Researcher: The binder covers a patch of strands bearing lysines, arginines, a glutamine and a tyrosine, flanked by loops with aromatic side chains. The target is a DksA C4-type domain-containing protein from Mycobacteriaceae, and the binder is a 77-residue minibinder.

Target sequence: MTSRAGDESTTAEGVGAGQPAPPGDLELAGMEIPEDAGDHRDALIDILSRIPPHWGRWIDCEAGWFPLIVELHGQLLELDPNYVVRQVKEKFGSLRYYAGSSIADPVAQQRFSTLLEIAERFSTTVCEVCANPARLSVSNDSEPWHKTICTTCAQNVAANTGRVFRPHVPPPR

Starting binder: MRRKKYREFLKKLAEKLGKKKEFGPYIEVLFELDEEEELDPVEIILELGKRTGRDPEEVAELFSRNEKEIKEVMEEV

Folding the sequences together gives this model.
Amino acid sequence: MTSRAGDESTTAEGVGAGQPAPPGDLELAGMEIPEDAGDHRDALIDILSRIPPHWGRWIDCEAGWFPLIVELHGQLLELDPNYVVRQVKEKFGSLRYYAGSSIADPVAQQRFSTLLEIAERFSTTVCEVCANPARLSVSNDSEPWHKTICTTCAQNVAANTGRVFRPHVPPPR
Amino acid sequence: MRRKKYREFLKKLAEKLGKKKEFGPYIEVLFELDEEEELDPVEIILELGKRTGRDPEEVAELFSRNEKEIKEVMEEV
């Protein structure tokens, strides 16, 4: 919802010779800070600020995952205070936190990657909507939609939208 | 089918950008990004950087300067 009027020259010139933004606005320019960030607002702003300009500064998941995202952010900061974020979103019911570190030490790089993997796996046990314990679920659509959502939130979604999520049951081996 | 549309997009993108010398390192990779899951534009940029050994910011900047051509391909598919 933060797209500007269709002035293509503004977007094309963000890297080059564009007008300087007012002080203070430059750091927040283009950020889509979630309205439901709550106590996480400052941490989410810090995460978004690590996304380079023009990469899309938003978090594309629901607020139930903000606590685990903020916890991951703190762990990554301990390894590399200057780490870069590329994209934060939900995909196929799990967190995708695309980030990188420039630290040369291979052990630190491996620890960085391991933290991302743990957070992604952990997200499949946390309701994306409300943060309560949850399981990966699939919708009853002809093209099923994946989402990690608890029973209570799934009932609300069904009541509000008609989409029914049920826990994913893997096929027997 | 969404997967077929994604493959067509990648093919047309590679053809359109292949006319520009600066995209030379990326053209073969674009043809090969038919991976297990559909990638969005950010994920494509990250994968291009990874496979070519280039900084993703360098890749993103190059693609940003050619946003018009990329959008034309998106609309054609």

Modeller: Every structure and outcome here is a computed prediction, untested by experiment. Each variant mutates the template, meaning the best binder so far.

Researcher: Binder Glu43, in helix 3, forms salt bridges with target Lys89 and Lys91 and a hydrogen bond to Tyr98. Does tyrosine in place of Glu43 favour binding or disfavour it?

Modeller: The prediction disfavours it. No reliable bound arrangement emerges, probably because tyrosine cannot offset the charge of the lysines.

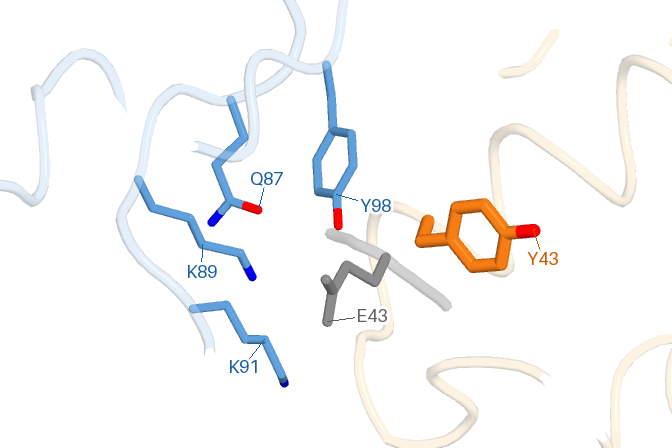
Tyrosine in place of Glu43 near target Lys89, Lys91 and Tyr98, with the old side chain gray, the new orange and target residues blue. Here and below, any dashes link polar atoms that lie close in one sampled model; the description keeps to bonds found in a majority of the models.

Researcher: Take phenylalanine in place of Leu39, tryptophan in place of Glu43 and methionine in place of Glu57. Leu39 grazes target Lys91, Glu43 bridges the lysines, and Glu57 contacts target Pro52, Trp55 and Arg86. Does complementarity improve?

Modeller: No, predicted binding worsens greatly, and the binder's placement is uncertain. Losing salt bridges from both glutamates may explain it, though no mutation is isolated.

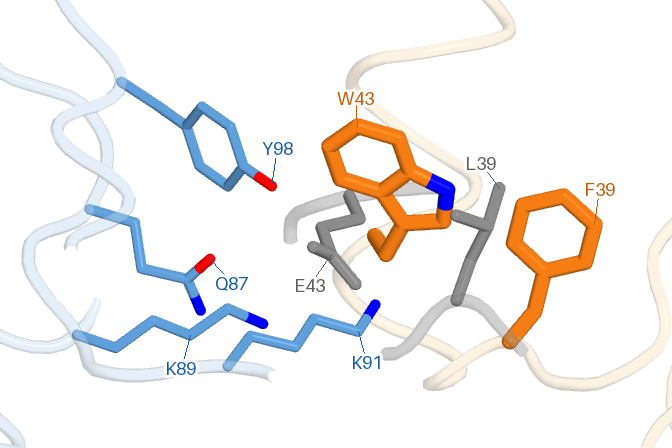
Tryptophan in place of Glu43 and phenylalanine in place of Leu39, overlaid on the template's pose near target Lys89 and Lys91.

Researcher: Binder Glu37 pairs with target Lys91 and Arg96 and rests against Phe92, while binder Asp55 skims target Arg86. Is threonine in place of both, with isoleucine in place of the lysine-bridging Glu43, bad news?

Modeller: Yes, modelled binding suffers badly, with no settled docking. Removing three acids plausibly leaves a poor match for this basic surface.

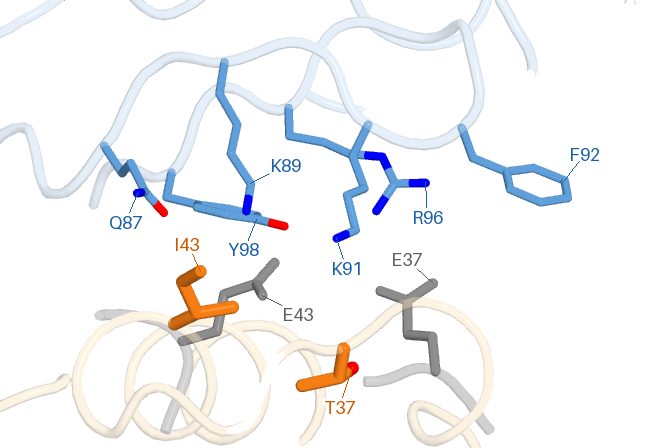
Isoleucine in place of Glu43 and threonine in place of Glu37, near target Lys89, Lys91, Phe92 and Arg96.

Researcher: Binder Glu38, in a loop, makes a backbone hydrogen bond to target Lys91. In which direction does isoleucine in place of Glu38 push binding?

Modeller: Sharply downward, in the prediction, leaving no dependable pose. A backbone bond alone doesn't explain that; perhaps the branched side chain distorts the loop, or the charge matters.

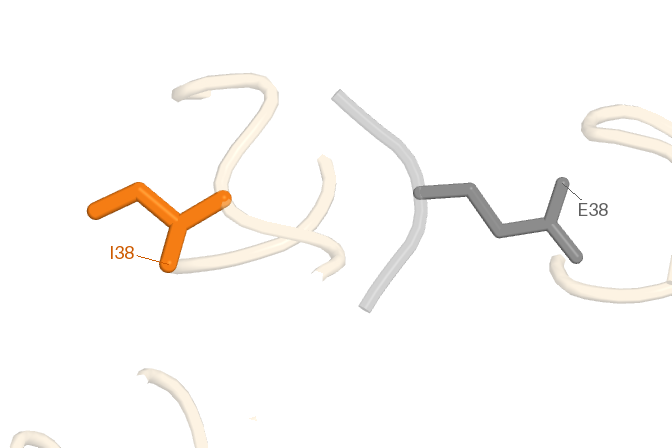
Isoleucine in place of Glu38, overlaid on the template's pose, with no target residue close enough to draw.

Researcher: Binder Leu46 lies against target Trp55, Arg86 and Tyr98, while binder Leu39 and Glu43 both reach target Lys91. With histidine in place of Leu39 and phenylalanine in place of both Glu43 and Leu46, does binding go down?

Modeller: Yes, it is expected to fall steeply. The new contacts are unresolved, but lost charge and added bulk could both contribute.

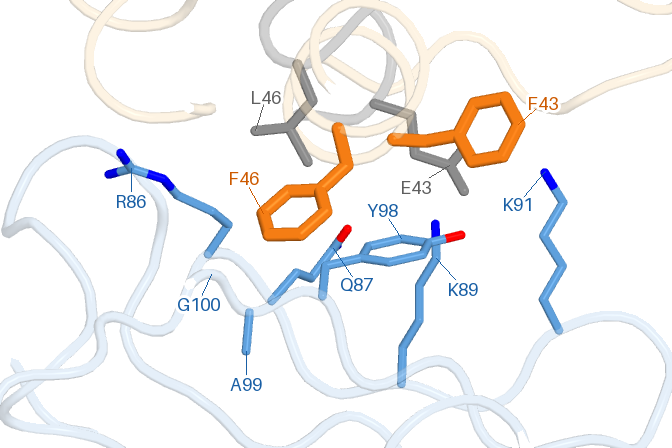
Phenylalanine in place of both Glu43 and Leu46, near target Arg86, Lys89, Lys91 and Tyr98.

Researcher: Will the target be bound less tightly with only lysine in place of Leu46, beside target Trp55, Arg86 and Tyr98?

Modeller: Yes, far less tightly by prediction, with no convincing fit. Lysine probably trades hydrophobic packing for repulsion from target Arg86.

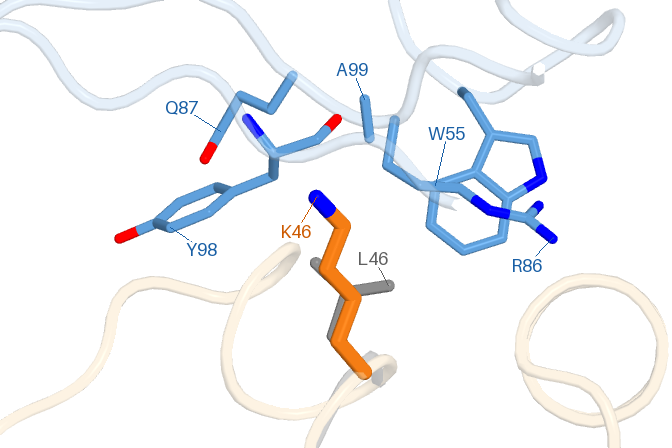
Lysine in place of Leu46, overlaid on the template's pose near target Trp55, Arg86 and Tyr98.

Researcher: Does aspartate in place of Glu43, the partner of target Lys89, Lys91 and Tyr98, favour binding or disfavour it?

Modeller: It strongly disfavours predicted binding, and the pose becomes doubtful. Aspartate keeps the charge but is one carbon shorter, suggesting that reach matters too.

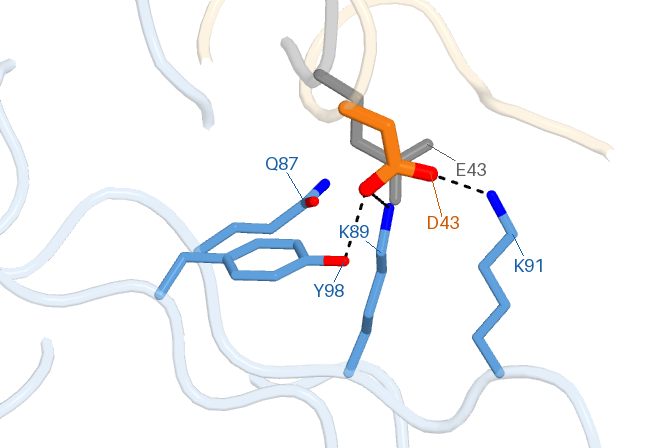
Aspartate in place of Glu43, near target Lys89, Lys91 and Tyr98.

Researcher: Consider asparagine in place of Glu43, valine in place of Leu46 and isoleucine in place of Ala60. Glu43 holds the target lysines, and the other two touch target Trp55. Does the fit improve?

Modeller: No, computed binding is much worse, with no clear placement. Shortening both helix 3 side chains and removing a charge may be responsible, but the effects cannot be separated.

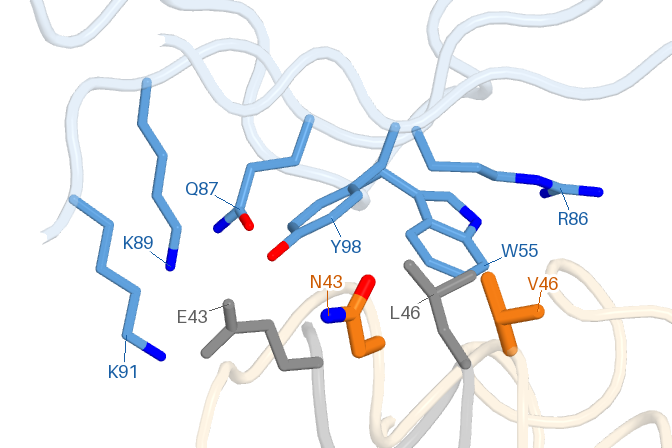
Asparagine in place of Glu43 and valine in place of Leu46, overlaid on the template's pose near target Trp55, Lys89 and Tyr98.

Researcher: Binder Ala60, in helix 4, touches target Trp55. Is phenylalanine in place of Ala60 bad news for binding?

Modeller: No, good news: predicted binding rises. The ring sits against target His54 and Trp55, probably burying surface that a methyl group cannot cover. Phe60 joins the template.

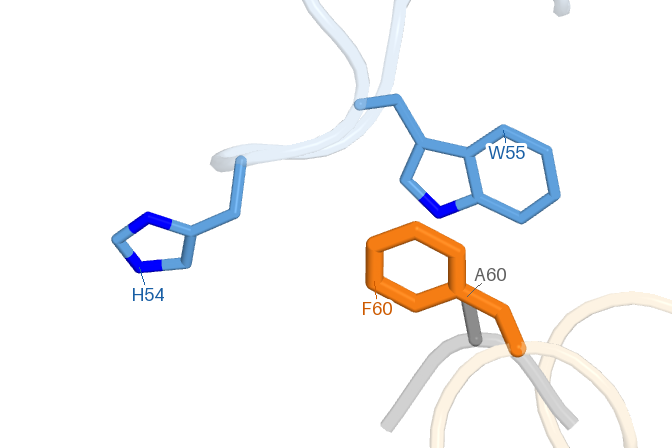
Phenylalanine in place of Ala60, near target His54 and Trp55.

Researcher: Binder Glu57 bonds to target Trp55 and Arg86, while binder Pro41 and Lys71 make no lasting contact. Which way does binding move with leucine in place of Pro41, asparagine in place of Glu57 and glutamate in place of Lys71?

Modeller: Upward, as modelled, and the pose shifts. Leu41 meets target Trp55, Asn57 hydrogen-bonds to target Arg86, and Glu71 brushes target Glu13. Binder Val42 and Phe60 gain contact with that arginine, while binder Leu46 leaves both it and the tryptophan, and Glu43 loses its packing against target Lys89. New hydrophobic cover for the tryptophan may help, though no single mutation can be credited. All three carry forward.

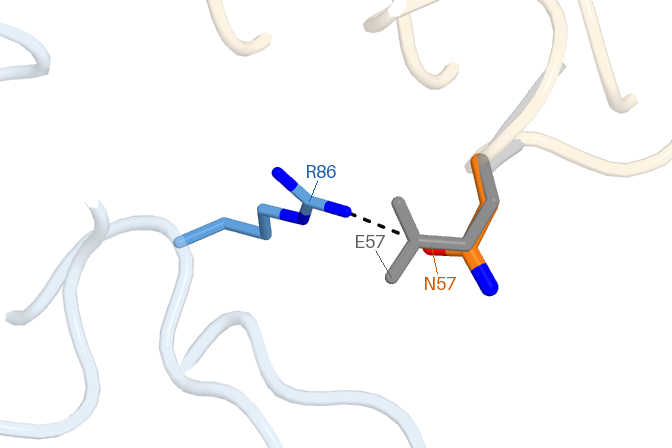
Asparagine in place of Glu57 near target Arg86, with the old binder overlaid on the new pose.

Researcher: Binder Glu37 now contacts target Lys91 and Phe92; binder Leu39 and Ser64 graze target Lys91 and Trp55, respectively. With aspartate in place of both Glu37 and Leu39, and phenylalanine in place of Ser64, does binding drop?

Modeller: Yes, predicted binding drops a long way, without a trustworthy pose. A shorter reach from the loop or crowding near the tryptophan could be the cause.

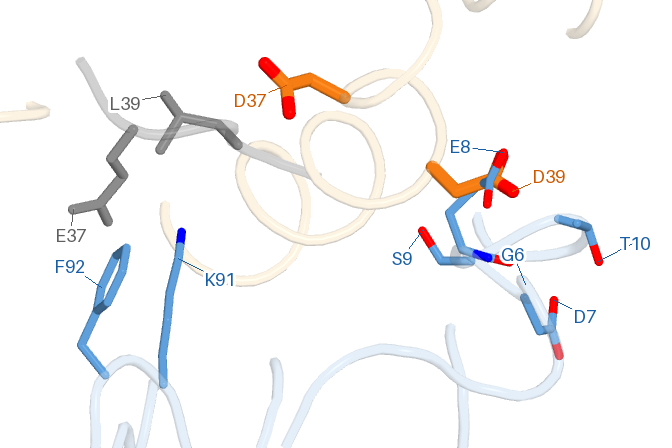
Aspartate in place of both Glu37 and Leu39, overlaid on the template's pose near target Asp7, Glu8, Lys91 and Phe92.

Researcher: Asp40, in the binder's loop, hydrogen-bonds to target Gln87 and pairs with Lys89. Will the target be held less tightly with glutamine in place of Asp40?

Modeller: Yes, much less tightly, as computed, and the docking is unclear. Glutamine is neutral and longer, so it presumably forfeits the salt bridge and fits the loop poorly.

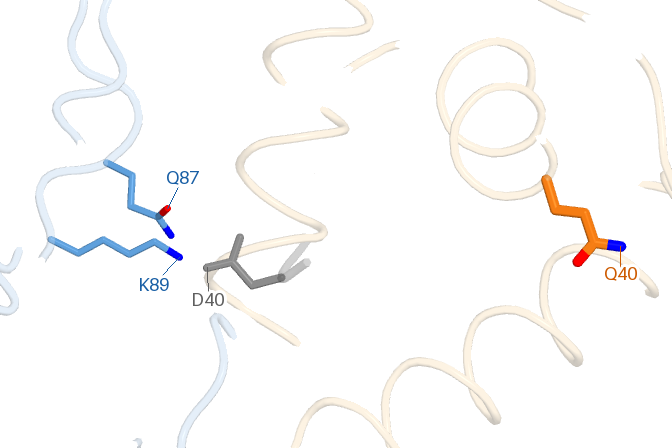
Glutamine in place of Asp40, overlaid on the template's pose near target Gln87 and Lys89.

Researcher: Take proline in place of Lys21, valine in place of Ile45 and glutamate in place of Pro56. Of these, only Ile45 now steadily touches the target, at Trp55. Is binding favoured or disfavoured?

Modeller: Favoured, in the prediction. Glu56, in helix 4, forms a salt bridge with target Arg86, and binder Leu46 regains contact with that arginine. Val45 still touches the tryptophan, and Pro21 makes no regular contact. The new charge pair is a plausible reason, though not isolated. All three enter the template.

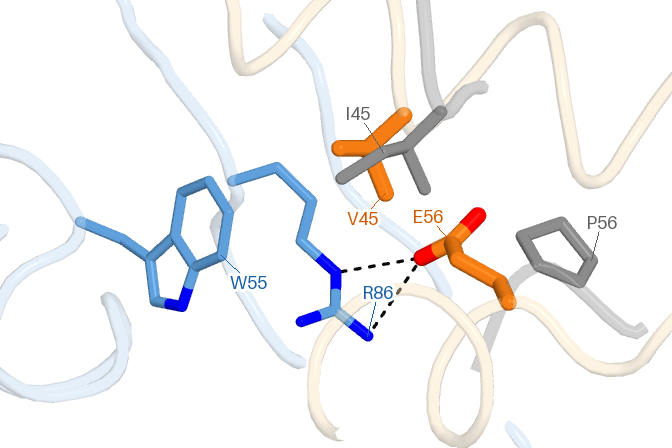
Valine in place of Ile45 and glutamate in place of Pro56, near target Trp55 and Arg86.

Researcher: Binder Leu39 skims target Lys91, Glu43 bridges the lysines, and Glu56 pairs with the arginine. Does complementarity improve with tyrosine in place of Leu39, aspartate in place of Glu43 and isoleucine in place of Glu56?

Modeller: No, modelled binding worsens greatly. Tyr39 still only skims, Asp43 keeps the salt bridges but loses target Tyr98, and Ile56 has no stable partner. Binder Val42 and Leu46 leave target Arg86, and binder Glu37 leaves target Arg96. These losses probably add up.

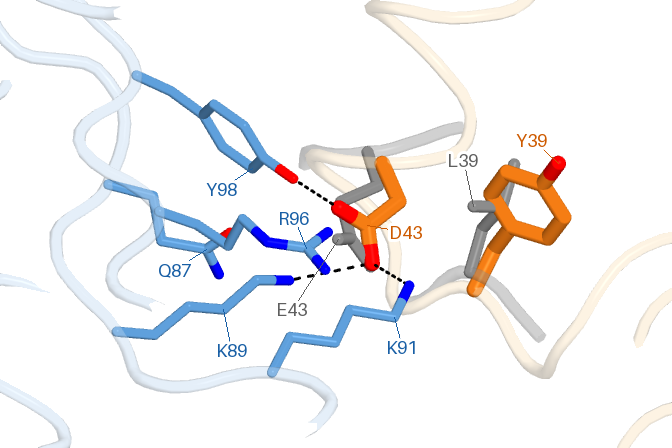
Aspartate in place of Glu43 and tyrosine in place of Leu39, near target Lys89, Lys91, Arg96 and Tyr98.

Researcher: What about phenylalanine in place of Lys20, aspartate in place of Glu43 and lysine in place of Leu46? Lys20 has no steady partner, Glu43 holds the lysines and tyrosine, and Leu46 touches target Arg86 and Tyr98. Is that bad news?

Modeller: Yes, expected binding suffers heavily. Asp43 retains the salt bridges and hydrogen bond but no longer nestles against its partners. Lys46 keeps only the tyrosine, and Phe20 finds no partner. Binder Val42 swaps the arginine for the tyrosine, and binder Glu67 meets target His54, but the binder's loop loses its salt bridge to target Arg96 and backbone bond to Lys91. Both helix 3 mutations hurt individually on the starting design, making them likely contributors.

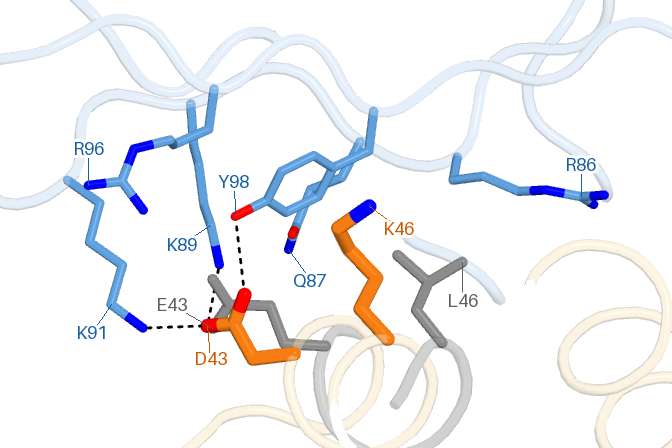
Aspartate in place of Glu43 and lysine in place of Leu46, near target Arg86, Lys89, Lys91 and Tyr98.

Researcher: In which direction does serine in place of Asp40, the partner of target Gln87 and Lys89, push binding?

Modeller: Downward, by prediction. Ser40 keeps the hydrogen bond but loses the salt bridge. Binder Glu67 gains target His54, while binder Glu37 loses target Arg96, and packing around target Arg86 thins. As with glutamine, the missing charge seems important.

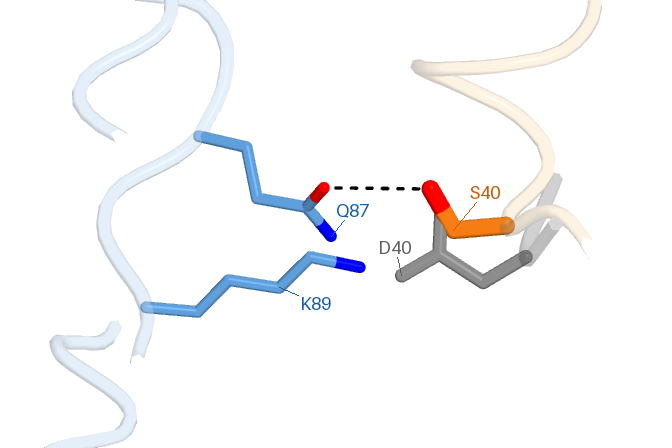
Serine in place of Asp40, near target Gln87 and Lys89.

Researcher: Binder Asp40 and Glu43 share target Lys89, and binder Leu41 touches target Trp55. Does binding go down with glutamine in place of Asp40, lysine in place of Leu41 and phenylalanine in place of Glu43?

Modeller: Yes, computed binding plunges, and no pose is secure. Removing both acids and a hydrophobic contact probably undermines the charged and aromatic patches together.

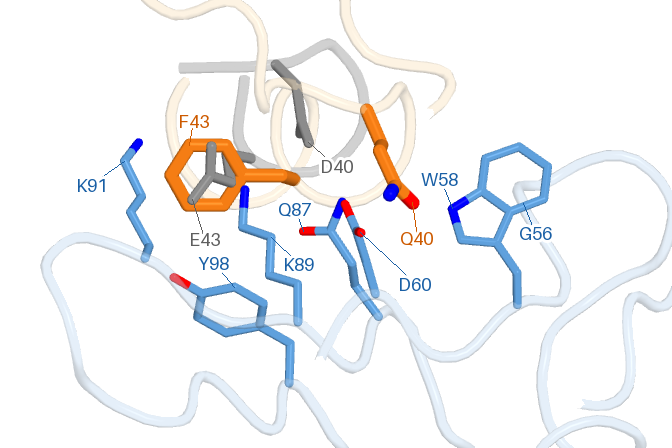
Phenylalanine in place of Glu43 and glutamine in place of Asp40, near target Gln87, Lys89, Lys91 and Tyr98.

Researcher: Binder Phe60 rests against target Trp55 and Arg86. Will the target be bound less tightly with isoleucine in place of Phe60?

Modeller: Yes, less tightly, as modelled. Ile60 touches both residues, but binder Leu41 loses the tryptophan. A flat ring may organise this cluster better than a branched chain, and the template keeps Phe60.

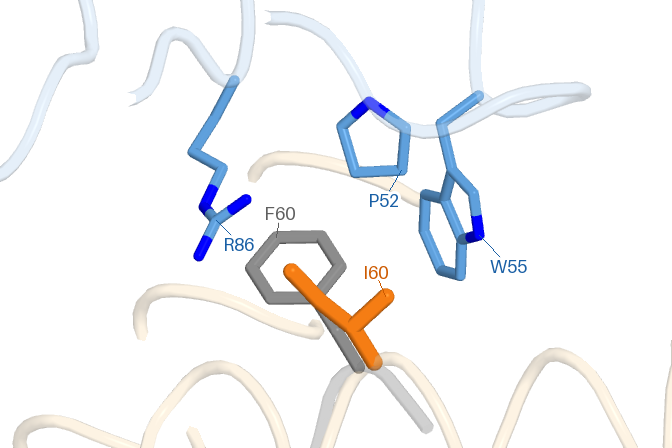
Isoleucine in place of Phe60, near target Pro52, Trp55 and Arg86.

Researcher: Which design is best overall?

Modeller: The one carrying Pro21, Leu41, Val45, Glu56, Asn57, Phe60 and Glu71. It is predicted to bind far better than the start, with a confidently modelled interface.

Final binder: MRRKKYREFLKKLAEKLGKKPEFGPYIEVLFELDEEEELDLVEIVLELGKRTGRDENEVFELFSRNEKEIEEVMEEV

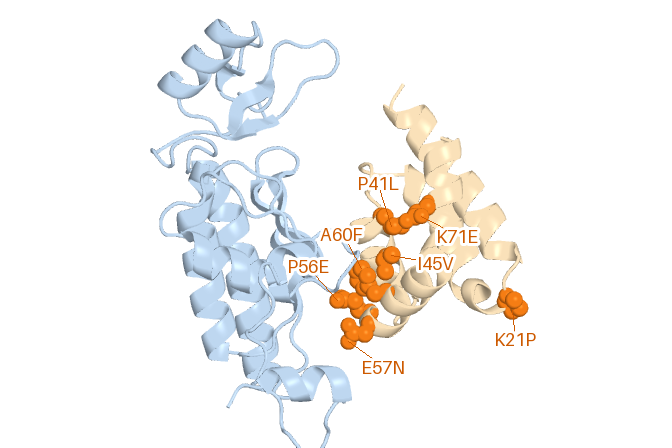
The whole final complex, with the target pale blue, the binder pale orange and side chains that differ from the start as orange spheres.

Researcher: What does this target want from a binder?

Modeller: The predictions favour acids facing its basic strands. The clearest cases are binder Glu43, long enough to engage target Lys89, Lys91 and Tyr98, and binder Asp40, serving target Gln87 and Lys89. Binder Glu37 pairs with target Lys91 and Arg96, and binder Glu56 and Asn57 engage target Arg86, though the evidence for those three comes from combined mutations.

They also favour hydrophobic cover for target Trp55, from an aromatic Phe60 on the binder alongside Leu41, Val42, Val45 and Phe63, with Ser64 adding a hydrogen bond. Binder Leu46 supplies nonpolar contact with target Arg86 and Tyr98. On the binder, the predictions argue against shortening or neutralising Glu43, neutralising Asp40, and putting lysine at position 46 or isoleucine at position 38.